# Mutating a minibinder against a Pseudomonas immunity protein

The target is the Immunity protein 43 domain-containing protein from Pseudomonas.

Target sequence: MLILYQRRRQNNKSSHSNVVFERKPSQEEYEPNRQLVDFANEVQMHYTLAMKKEKYCPSFIDGVLNEVFYAGIYDEGMGESWYYVEPGETLASLPAKLILVTKDKKYDFDFRSAFGGHIISEHFFSIFETLSKGNWEIAKLDIVTPKGEKSGASNYYFIRQRAEHRESIEIIDRSNSNIDYRKTGEIKHIASLAVKPDVDKDVFSIRDTSLLGYIFFSAYAAEMLQKIELKGFEIVDSREIGKIGRA

Starting binder sequence: MSFAEEYITKLIERFLRRVYKHLSKEQFESLKNKALKTMLEEEDYDDEDVKNLILQGRDLVELIQEVIARVA

Computed backbone of the complex, before any changes:
Amino acid sequence: MLILYQRRRQNNKSSHSNVVFERKPSQEEYEPNRQLVDFANEVQMHYTLAMKKEKYCPSFIDGVLNEVFYAGIYDEGMGESWYYVEPGETLASLPAKLILVTKDKKYDFDFRSAFGGHIISEHFFSIFETLSKGNWEIAKLDIVTPKGEKSGASNYYFIRQRAEHRESIEIIDRSNSNIDYRKTGEIKHIASLAVKPDVDKDVFSIRDTSLLGYIFFSAYAAEMLQKIELKGFEIVDSREIGKIGRA
Amino acid sequence: MSFAEEYITKLIERFLRRVYKHLSKEQFESLKNKALKTMLEEEDYDDEDVKNLILQGRDLVELIQEVIARVA
């Protein structure tokens, strides 16, 4: 499936903006950052990432995330307050440096979701940091074998967004989404996700258990990611989210 | 025992042993059973739900933590 579709809904957005004269389109390509275009009747598109199995991009990261390396010993970080915390207690800040110990001798991906966050290459990170506006915890990540030999092909980072900094589920445009609910009223499955147009962030997560491990991007952020050839993932229109991982 | 039940049980037990080290045997089993009931009966997680979450690379620890917060 071609997960990276050109925008279906953006092909005509500028027609409505015609009422505002100024802005001449062509320019836009003026893209301001996101200058923010007020197209009242245009649906703002959002994107997420699907992990894609490729050479050195395994479907599952089989390893242990820790603060220090111990040769020959897997340690799951037992008792670490930045990862395991009692309900009601405050999760500690992410350490500035982390180590992933894995039996795989080589990883060469730009993105993976694991360990309550995301492992991203330096190349991905360089784009991420121009787009994110705080409220993300970032650790520099060394990926090594149990013998301490470097396993990652890139310099890597581990990023996560603490639950209190994620967007509320109220940003979901339920009328334009296709959502199945559990008997409790919780979201069970999202076949198609539309986000309300007033979310003013290029990179964000949504606070809901059905969306754990998902990271979302504005159309601008997705376009920035699409310009470079990245390994191990595909950019997916959030309205196709229900197709990710359903086999 | 279904795959989902077996897998979720192991995750809950691991989380409880690491986070709640001082529970009595009775407290441990009570909290475990409440969390299992929440996930398997009330939230109706089935084998495909769990397999898909694993294949998507999601860390289920945060899910377990949130469930336990609701029942604790």

Nothing here is measured: all structures and effects on binding are computed predictions.

## 1. R58F+D59W+R70N

As a result of R58F+D59W+R70N, predicted affinity holds. In a binder loop, Arg58 gives up hydrogen bonds to target Ser210, Leu212 and Tyr214, and Phe58 only grazes the target. Trp59 trades the aspartate's hydrogen bonds for packing against target Gly116 to His118, Leu212 and Gly213. In helix 4, Asn70 loses the arginine's salt bridge to target Glu186.

The binder shifts, and the new packing may offset the lost polar contacts. The starting design remains the best so far.

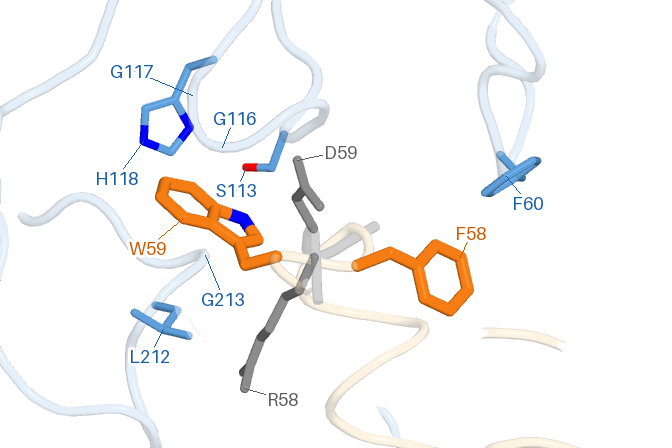
D59W and R58F, with old side chains gray, new ones orange, and target residues including Phe60, Gly116 and Leu212 blue. Only one of the repeated predictions is pictured each time, with dashes for its possible hydrogen bonds; some don't hold up in repeat predictions, and the text doesn't count them.

## 2. V19L+E43P

Within the binder, the V19L+E43P change greatly decreases predicted affinity. Beforehand, Val19 in helix 1 rests against target Tyr84 and Glu86, while the backbone of Glu43 in helix 2 hydrogen-bonds to target Arg182.

The mutant cannot be placed reliably on the target and is dropped. Proline may distort the helix, or the larger leucine may crowd its site.

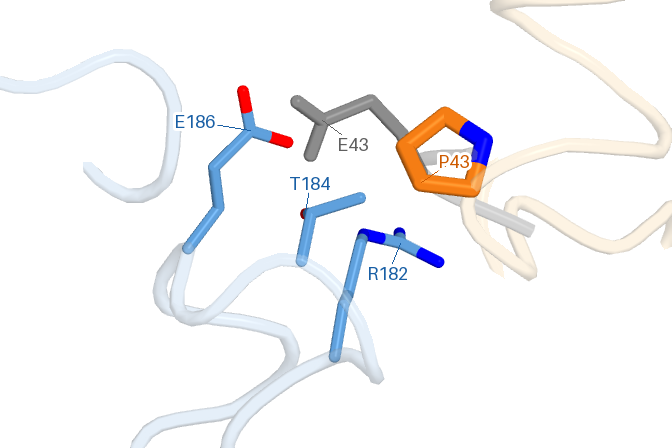
E43P beside target Arg182, Thr184 and Glu186.

## 3. F15V+L63K

With F15V+L63K, predicted binding improves. In binder helix 1, the smaller Val15 touches target Tyr84, as the phenylalanine does. In helix 4, Lys63 retains the leucine's contact with target Thr209 and adds a salt bridge to target Glu186.

Lysine plausibly suits this site because its hydrocarbon stem can pack while its charged tip reaches the acid. This comparison cannot divide the credit, and both mutations are carried forward.

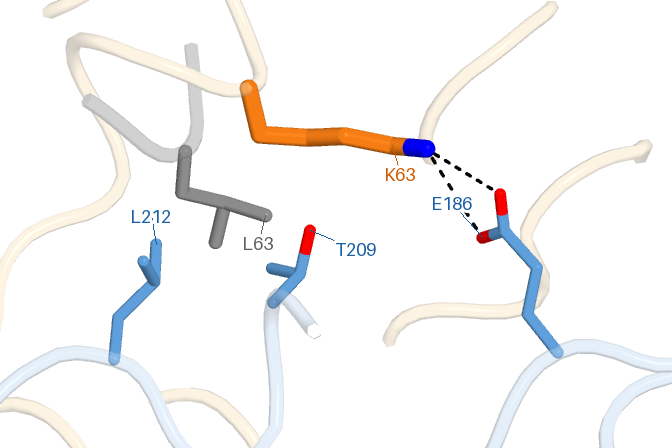
L63K with target Glu186, Thr209 and Leu212.

## 4. R18Y+E42T+Y45S

Under R18Y+E42T+Y45S, modelled binding is far worse. In the best design so far, binder Arg18 pairs with target Glu80, hydrogen-bonds to the target's Met78 backbone and leans on its Tyr84. Binder Glu42 hardly reaches the target, while loop residue Tyr45 lies against target Arg182.

No credible complex emerges. Losing the charge at 18 or the ring at 45 could be responsible, and none of the mutations is kept.

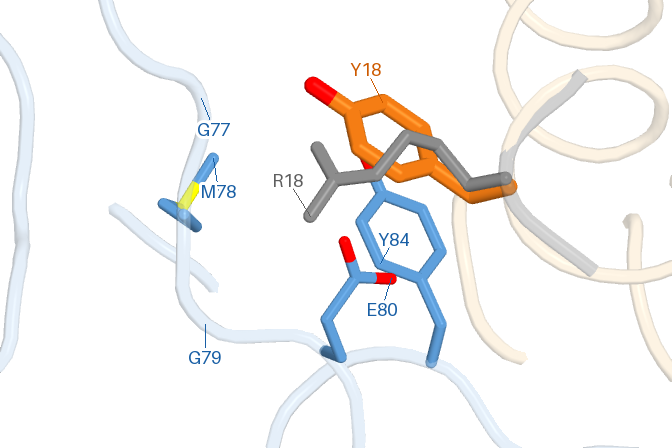
R18Y laid onto the earlier pose, near target Met78, Glu80 and Tyr84.

## 5. D59P

If D59P is made, binding is expected to be better. Binder Asp59 hydrogen-bonds to target Tyr83 and Gly116, whereas Pro59 sits against target Leu212. Elsewhere, binder Arg18 and Gln65 gain hydrogen bonds to the target backbone, although Arg58 and Lys63 lose some packing.

Proline restricts backbone motion, so it may hold this loop in a useful shape while offering a nonpolar surface. D59P joins the best design so far.

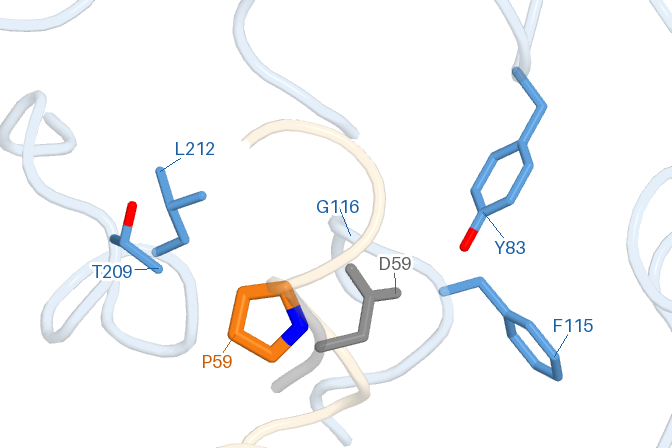
D59P among target Tyr83, Phe115, Gly116 and Leu212.

## 6. R18N+Y20R+R58N

The R18N+Y20R+R58N mutant is predicted to bind more tightly than the best design so far. Binder Asn18 gives up the arginine's current salt bridge to target Asp75, but stays against target Gly79 and Tyr84 and hydrogen-bonds to the Gly79 backbone. Binder Arg20 preserves the tyrosine's contact with target Pro87. Binder Asn58 exchanges a salt bridge to target Glu76 for a hydrogen bond to the target's Thr209 backbone and contact with its Leu212.

The binder shifts, bringing Pro59 onto target Phe115. Short amides may fit well near exposed target backbone, though no mutation is isolated. All three are carried forward.

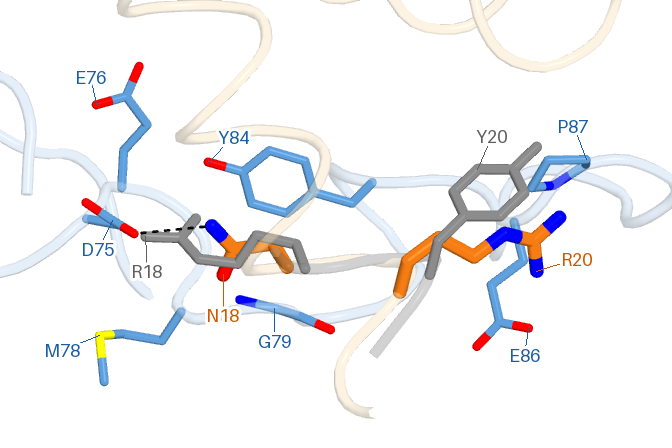
R18N and Y20R with target Asp75, Gly79, Tyr84 and Pro87.

## 7. E42P+D46Y

As a result of E42P+D46Y, predicted affinity decreases sharply. Binder Glu42 makes little target contact, but sits in helix 2, where proline could disturb the backbone. Asp46, in the following loop, forms a salt bridge with target Lys188 that neutral tyrosine cannot reproduce.

With no dependable bound structure, either explanation remains possible. The pair is discarded.

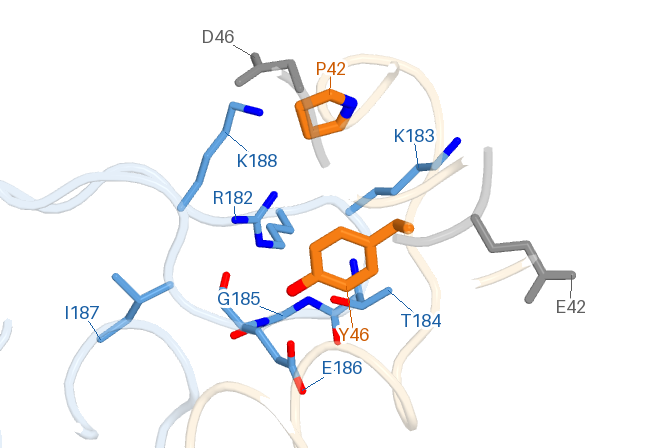
D46Y and E42P laid onto the earlier pose, beside target Arg182 through Lys188.

## 8. K63M

Within the binder, the K63M change greatly decreases computed affinity. Met63 still touches target Thr209, but the salt bridge to target Glu186 disappears. Binder Val19, Arg20 and Leu53 also lose contacts.

Methionine resembles lysine in length and flexibility but lacks its charge, so this single mutation suggests that the charge is what matters here. Lys63 stays.

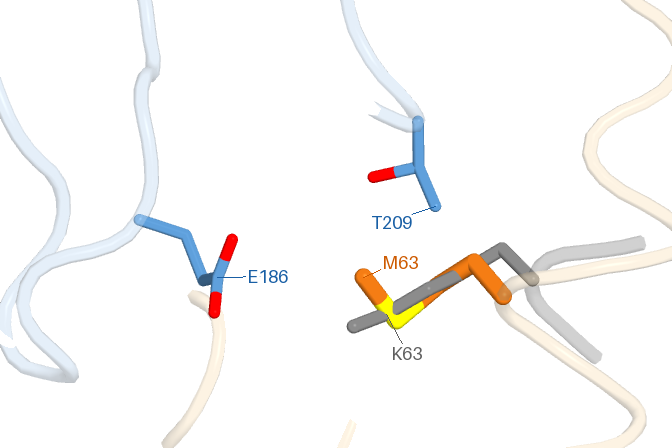
K63M next to target Glu186 and Thr209.

## 9. E43L

With E43L, predicted binding holds steady. Binder Glu43 lies near the similarly charged target Glu186. Leucine removes that pairing, meets target Thr184 and keeps the backbone hydrogen bond to target Arg182. Meanwhile, binder Asn18 moves from target Gly79 and Tyr84 to target Glu86.

The repulsion may be mild, or the rearrangement may cancel a gain. E43L is not adopted.

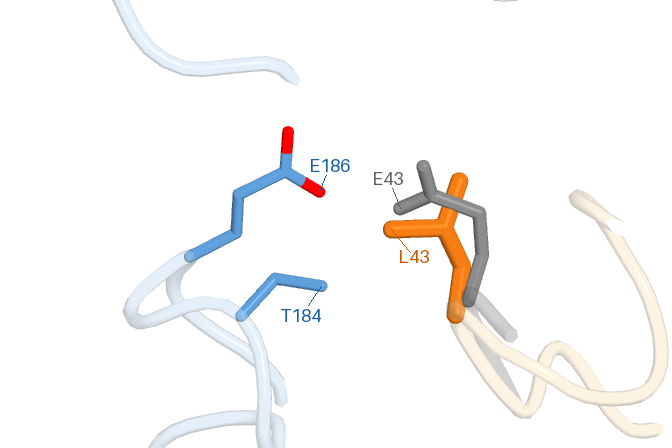
E43L near target Thr184 and Glu186.

## 10. L53N

Under L53N, modelled binding is essentially unaffected. Leu53 in binder helix 3 nestles against target Thr209 and Ser210, which the polar asparagine only brushes. Contacts around helix 1 also change: binder Arg14 gains target Asp75 and Tyr84, while binder Asn18 and Val19 leave that tyrosine.

These gains and losses may balance. The design keeps Leu53.

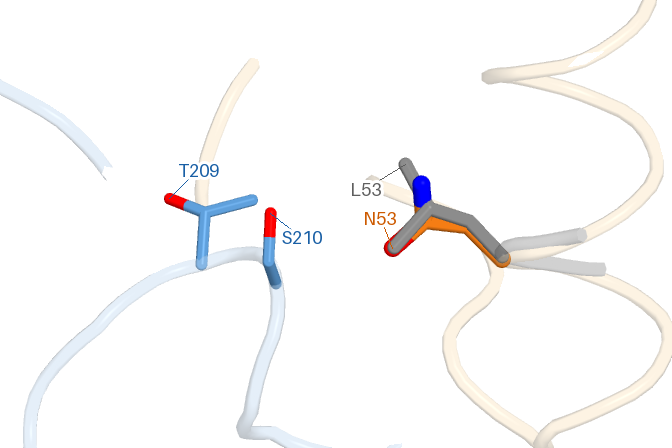
L53N beside target Thr209 and Ser210.

## 11. D49I+K51H+K63S

If D49I+K51H+K63S is made, binding is expected to be much poorer. In binder helix 3, Ile49 still contacts target Lys188 but loses the aspartate's salt bridges to it and to target Arg182. Binder Ser63 loses the lysine's hold on target Glu186 and Thr209. His51, at a previously unengaged binder position, reaches target Ile244 and Gly245 as the pose shifts.

The new contacts apparently cannot replace the charge pairs, consistent with K63M. The mutant is set aside.

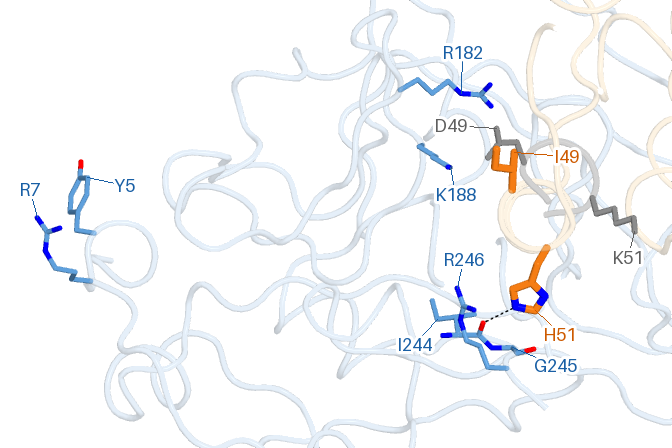
D49I and K51H with target Arg182, Lys188, Ile244 and Gly245.

## 12. L55K

Taken alone, L55K is predicted to leave binding about as tight as in the best design so far. Both leucine and lysine at this helix 3 position merely skim target Met51 and Ser59, with lysine also approaching target Gly245.

The added charge finds no partner, which probably explains why so little changes. Leu55 is retained.

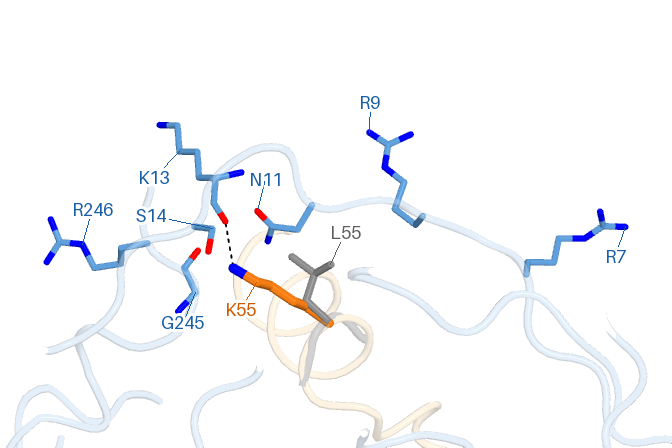
L55K with target Arg7, Arg9, Gly245 and Arg246.

## 13. Q56M+K63Q

As a result of Q56M+K63Q, computed affinity falls steeply. In binder helix 3, Met56 lies against target Tyr214 and Ile244 but lacks the glutamine's hydrogen bond to that tyrosine. Binder Gln63 keeps contact with target Thr209 without the salt bridge to target Glu186, and the pose shifts.

Given K63M, the missing charge could explain the loss, leaving the effect of Met56 uncertain. Neither mutation is kept.

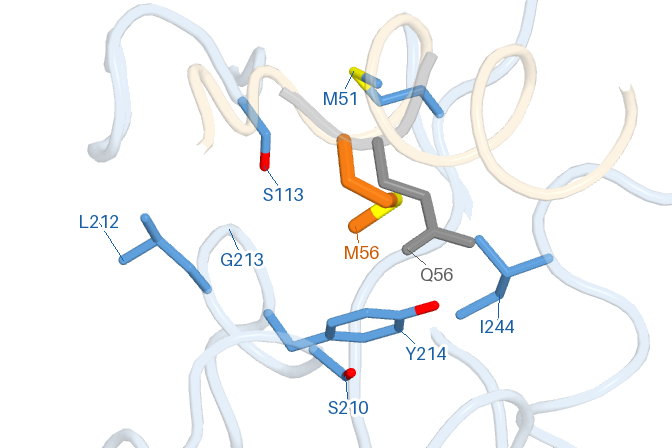
Q56M among target Leu212, Tyr214 and Ile244.

## 14. V15W+D46W+Q56H

Within the binder, the V15W+D46W+Q56H change strongly decreases predicted affinity. Trp15 extends the valine's contact with target Tyr84 to target Tyr83, while Trp46 forfeits the salt bridge to target Lys188. Binder His56 hydrogen-bonds to the backbone of target Leu49, replacing the glutamine's bond to target Tyr214.

The binder adopts a different pose, perhaps to accommodate the bulky rings, so these contacts are not simple additions to the old interface. The set is dropped.

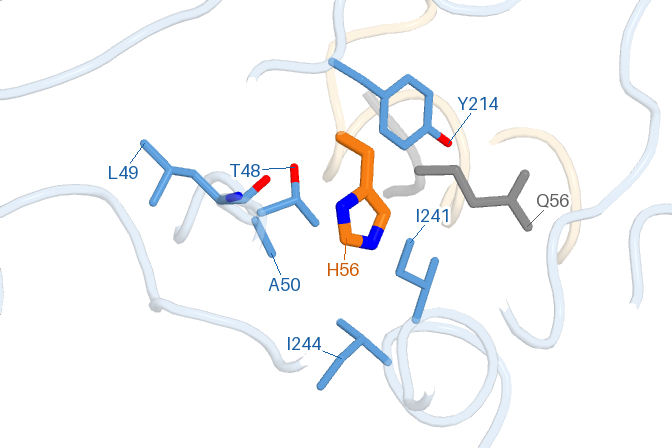
Q56H near target Leu49, Ala50 and Tyr214, with the old binder laid onto the new pose.

## 15. Y7F+D49R+L55I

With Y7F+D49R+L55I, predicted binding weakens greatly. Binder Tyr7 and Leu55 have only marginal target contacts, and their replacements are conservative. D49R, however, reverses a charge that pairs with target Arg182 and Lys188.

Repulsion is the likeliest cause, although the mutation is not isolated and no reliable complex is available to inspect. Nothing is carried forward.

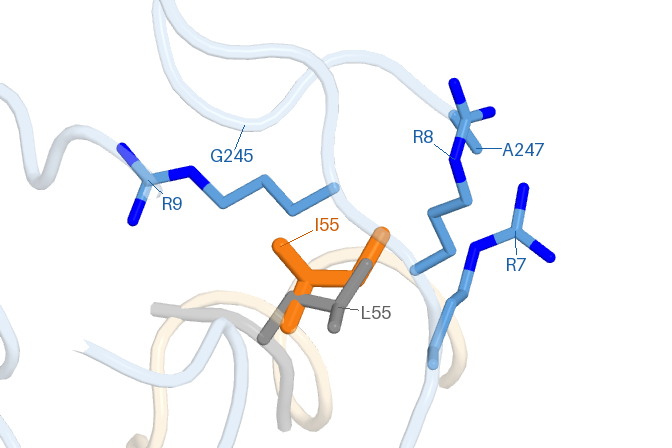
L55I laid onto the earlier pose, near target Arg7, Arg9 and Gly245.

## 16. R17M+E43H

Under R17M+E43H, computed binding is about the same. Position 17 in binder helix 1 makes no lasting target contact with either side chain. Binder His43 keeps the backbone bond to target Arg182, touches target Thr184 and hydrogen-bonds to target Glu186.

As with E43L, more favorable-looking contacts bring no clear gain, suggesting that the backbone matters more here than the side chain. The best design so far is unchanged.

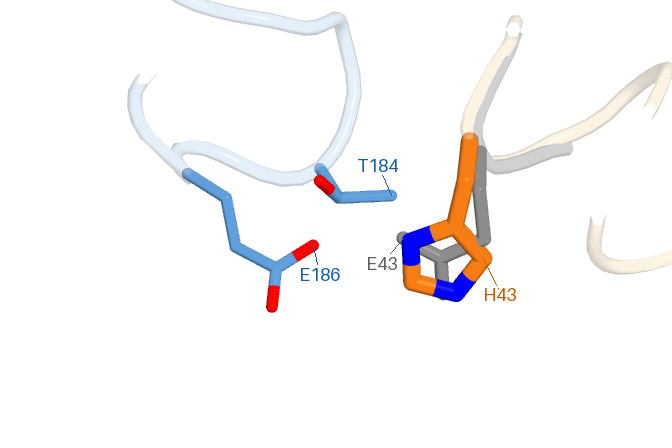
E43H beside target Thr184 and Glu186.

## 17. N18I+V19G+L55E

If N18I+V19G+L55E is made, binding is expected to be far poorer. Binder Val19 spans target Tyr84, Val85 and Glu86, a contact that glycine almost entirely loses. Binder Ile18 lacks the hydrogen bond to target Gly79 and moves to target Tyr83 and Phe115 as the pose shifts. Binder Glu55 remains peripheral.

Glycine may both leave a gap and loosen helix 1, though the other mutations could contribute. All are discarded.

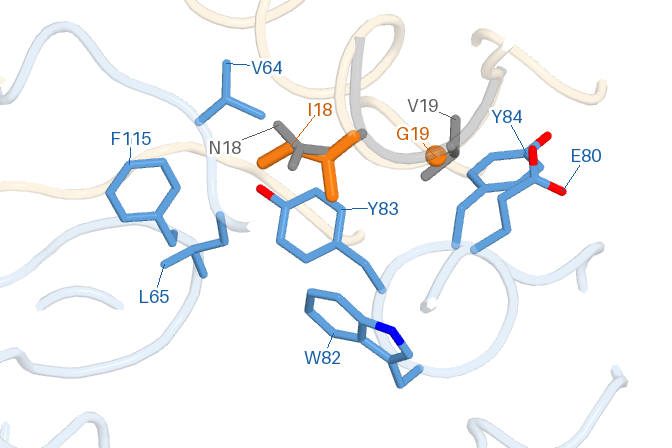
N18I and V19G near target Tyr83, Tyr84 and Phe115, with the old binder laid onto the new pose.

## 18. L11K

Taken alone, the L11K mutant is predicted to bind about as tightly as the best design so far. Leu11 in binder helix 1 has no stable target contact, whereas Lys11 forms a salt bridge with target Glu76.

Binder Arg14 already pairs with that acid, so another positive charge may add little once the cost of shedding water is paid. L11K is not kept.

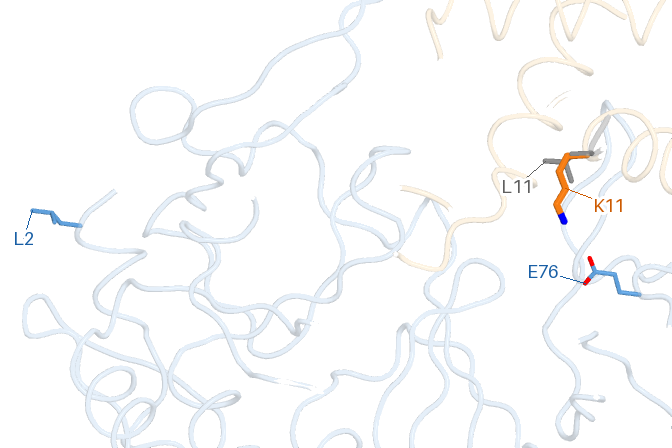
L11K with target Leu2 and Glu76.

## The final design and what the predictions favor

The best design overall is mutant 6, which carries F15V+R18N+Y20R+R58N+D59P+L63K and is predicted to bind far better than the start.

Final binder sequence: MSFAEEYITKLIERVLRNVRKHLSKEQFESLKNKALKTMLEEEDYDDEDVKNLILQGNPLVEKIQEVIARVA

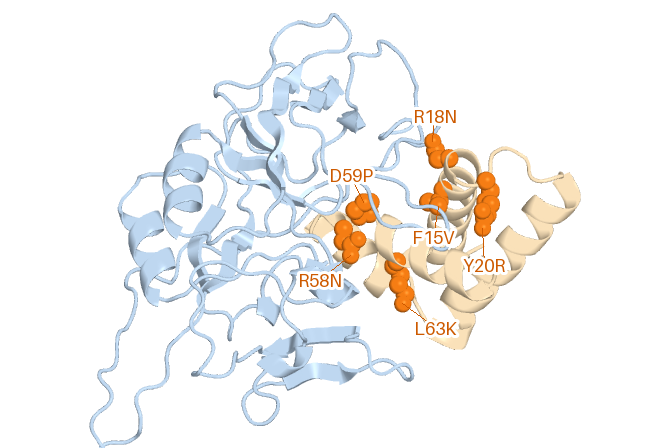
The final complex, with the target pale blue, the binder pale orange and side chains that differ from the start as orange spheres.

The predictions favor matched charges around target Arg182, Glu186 and Lys188. Lysine at binder position 63 has the clearest support. Aspartates at binder positions 46 and 49 also appear important, although that evidence comes from combined mutations.

They also favor compact side chains against the target's Tyr84 loop, supplied by binder Val15, Asn18 and Val19. Near target Phe115, Thr209 and Tyr214, binder Pro59 is favorable on its own, with Asn58 and Gln56 providing hydrogen bonds. Binder positions 11, 17, 43, 53 and 55 each tolerate some substitution without a predicted gain.

The changes to avoid are neutralizing binder Lys63 or replacing its Asp46 and Asp49. With less certainty, the predictions also disfavor proline in helix 2, glycine at position 19, and several bulky rings introduced at once.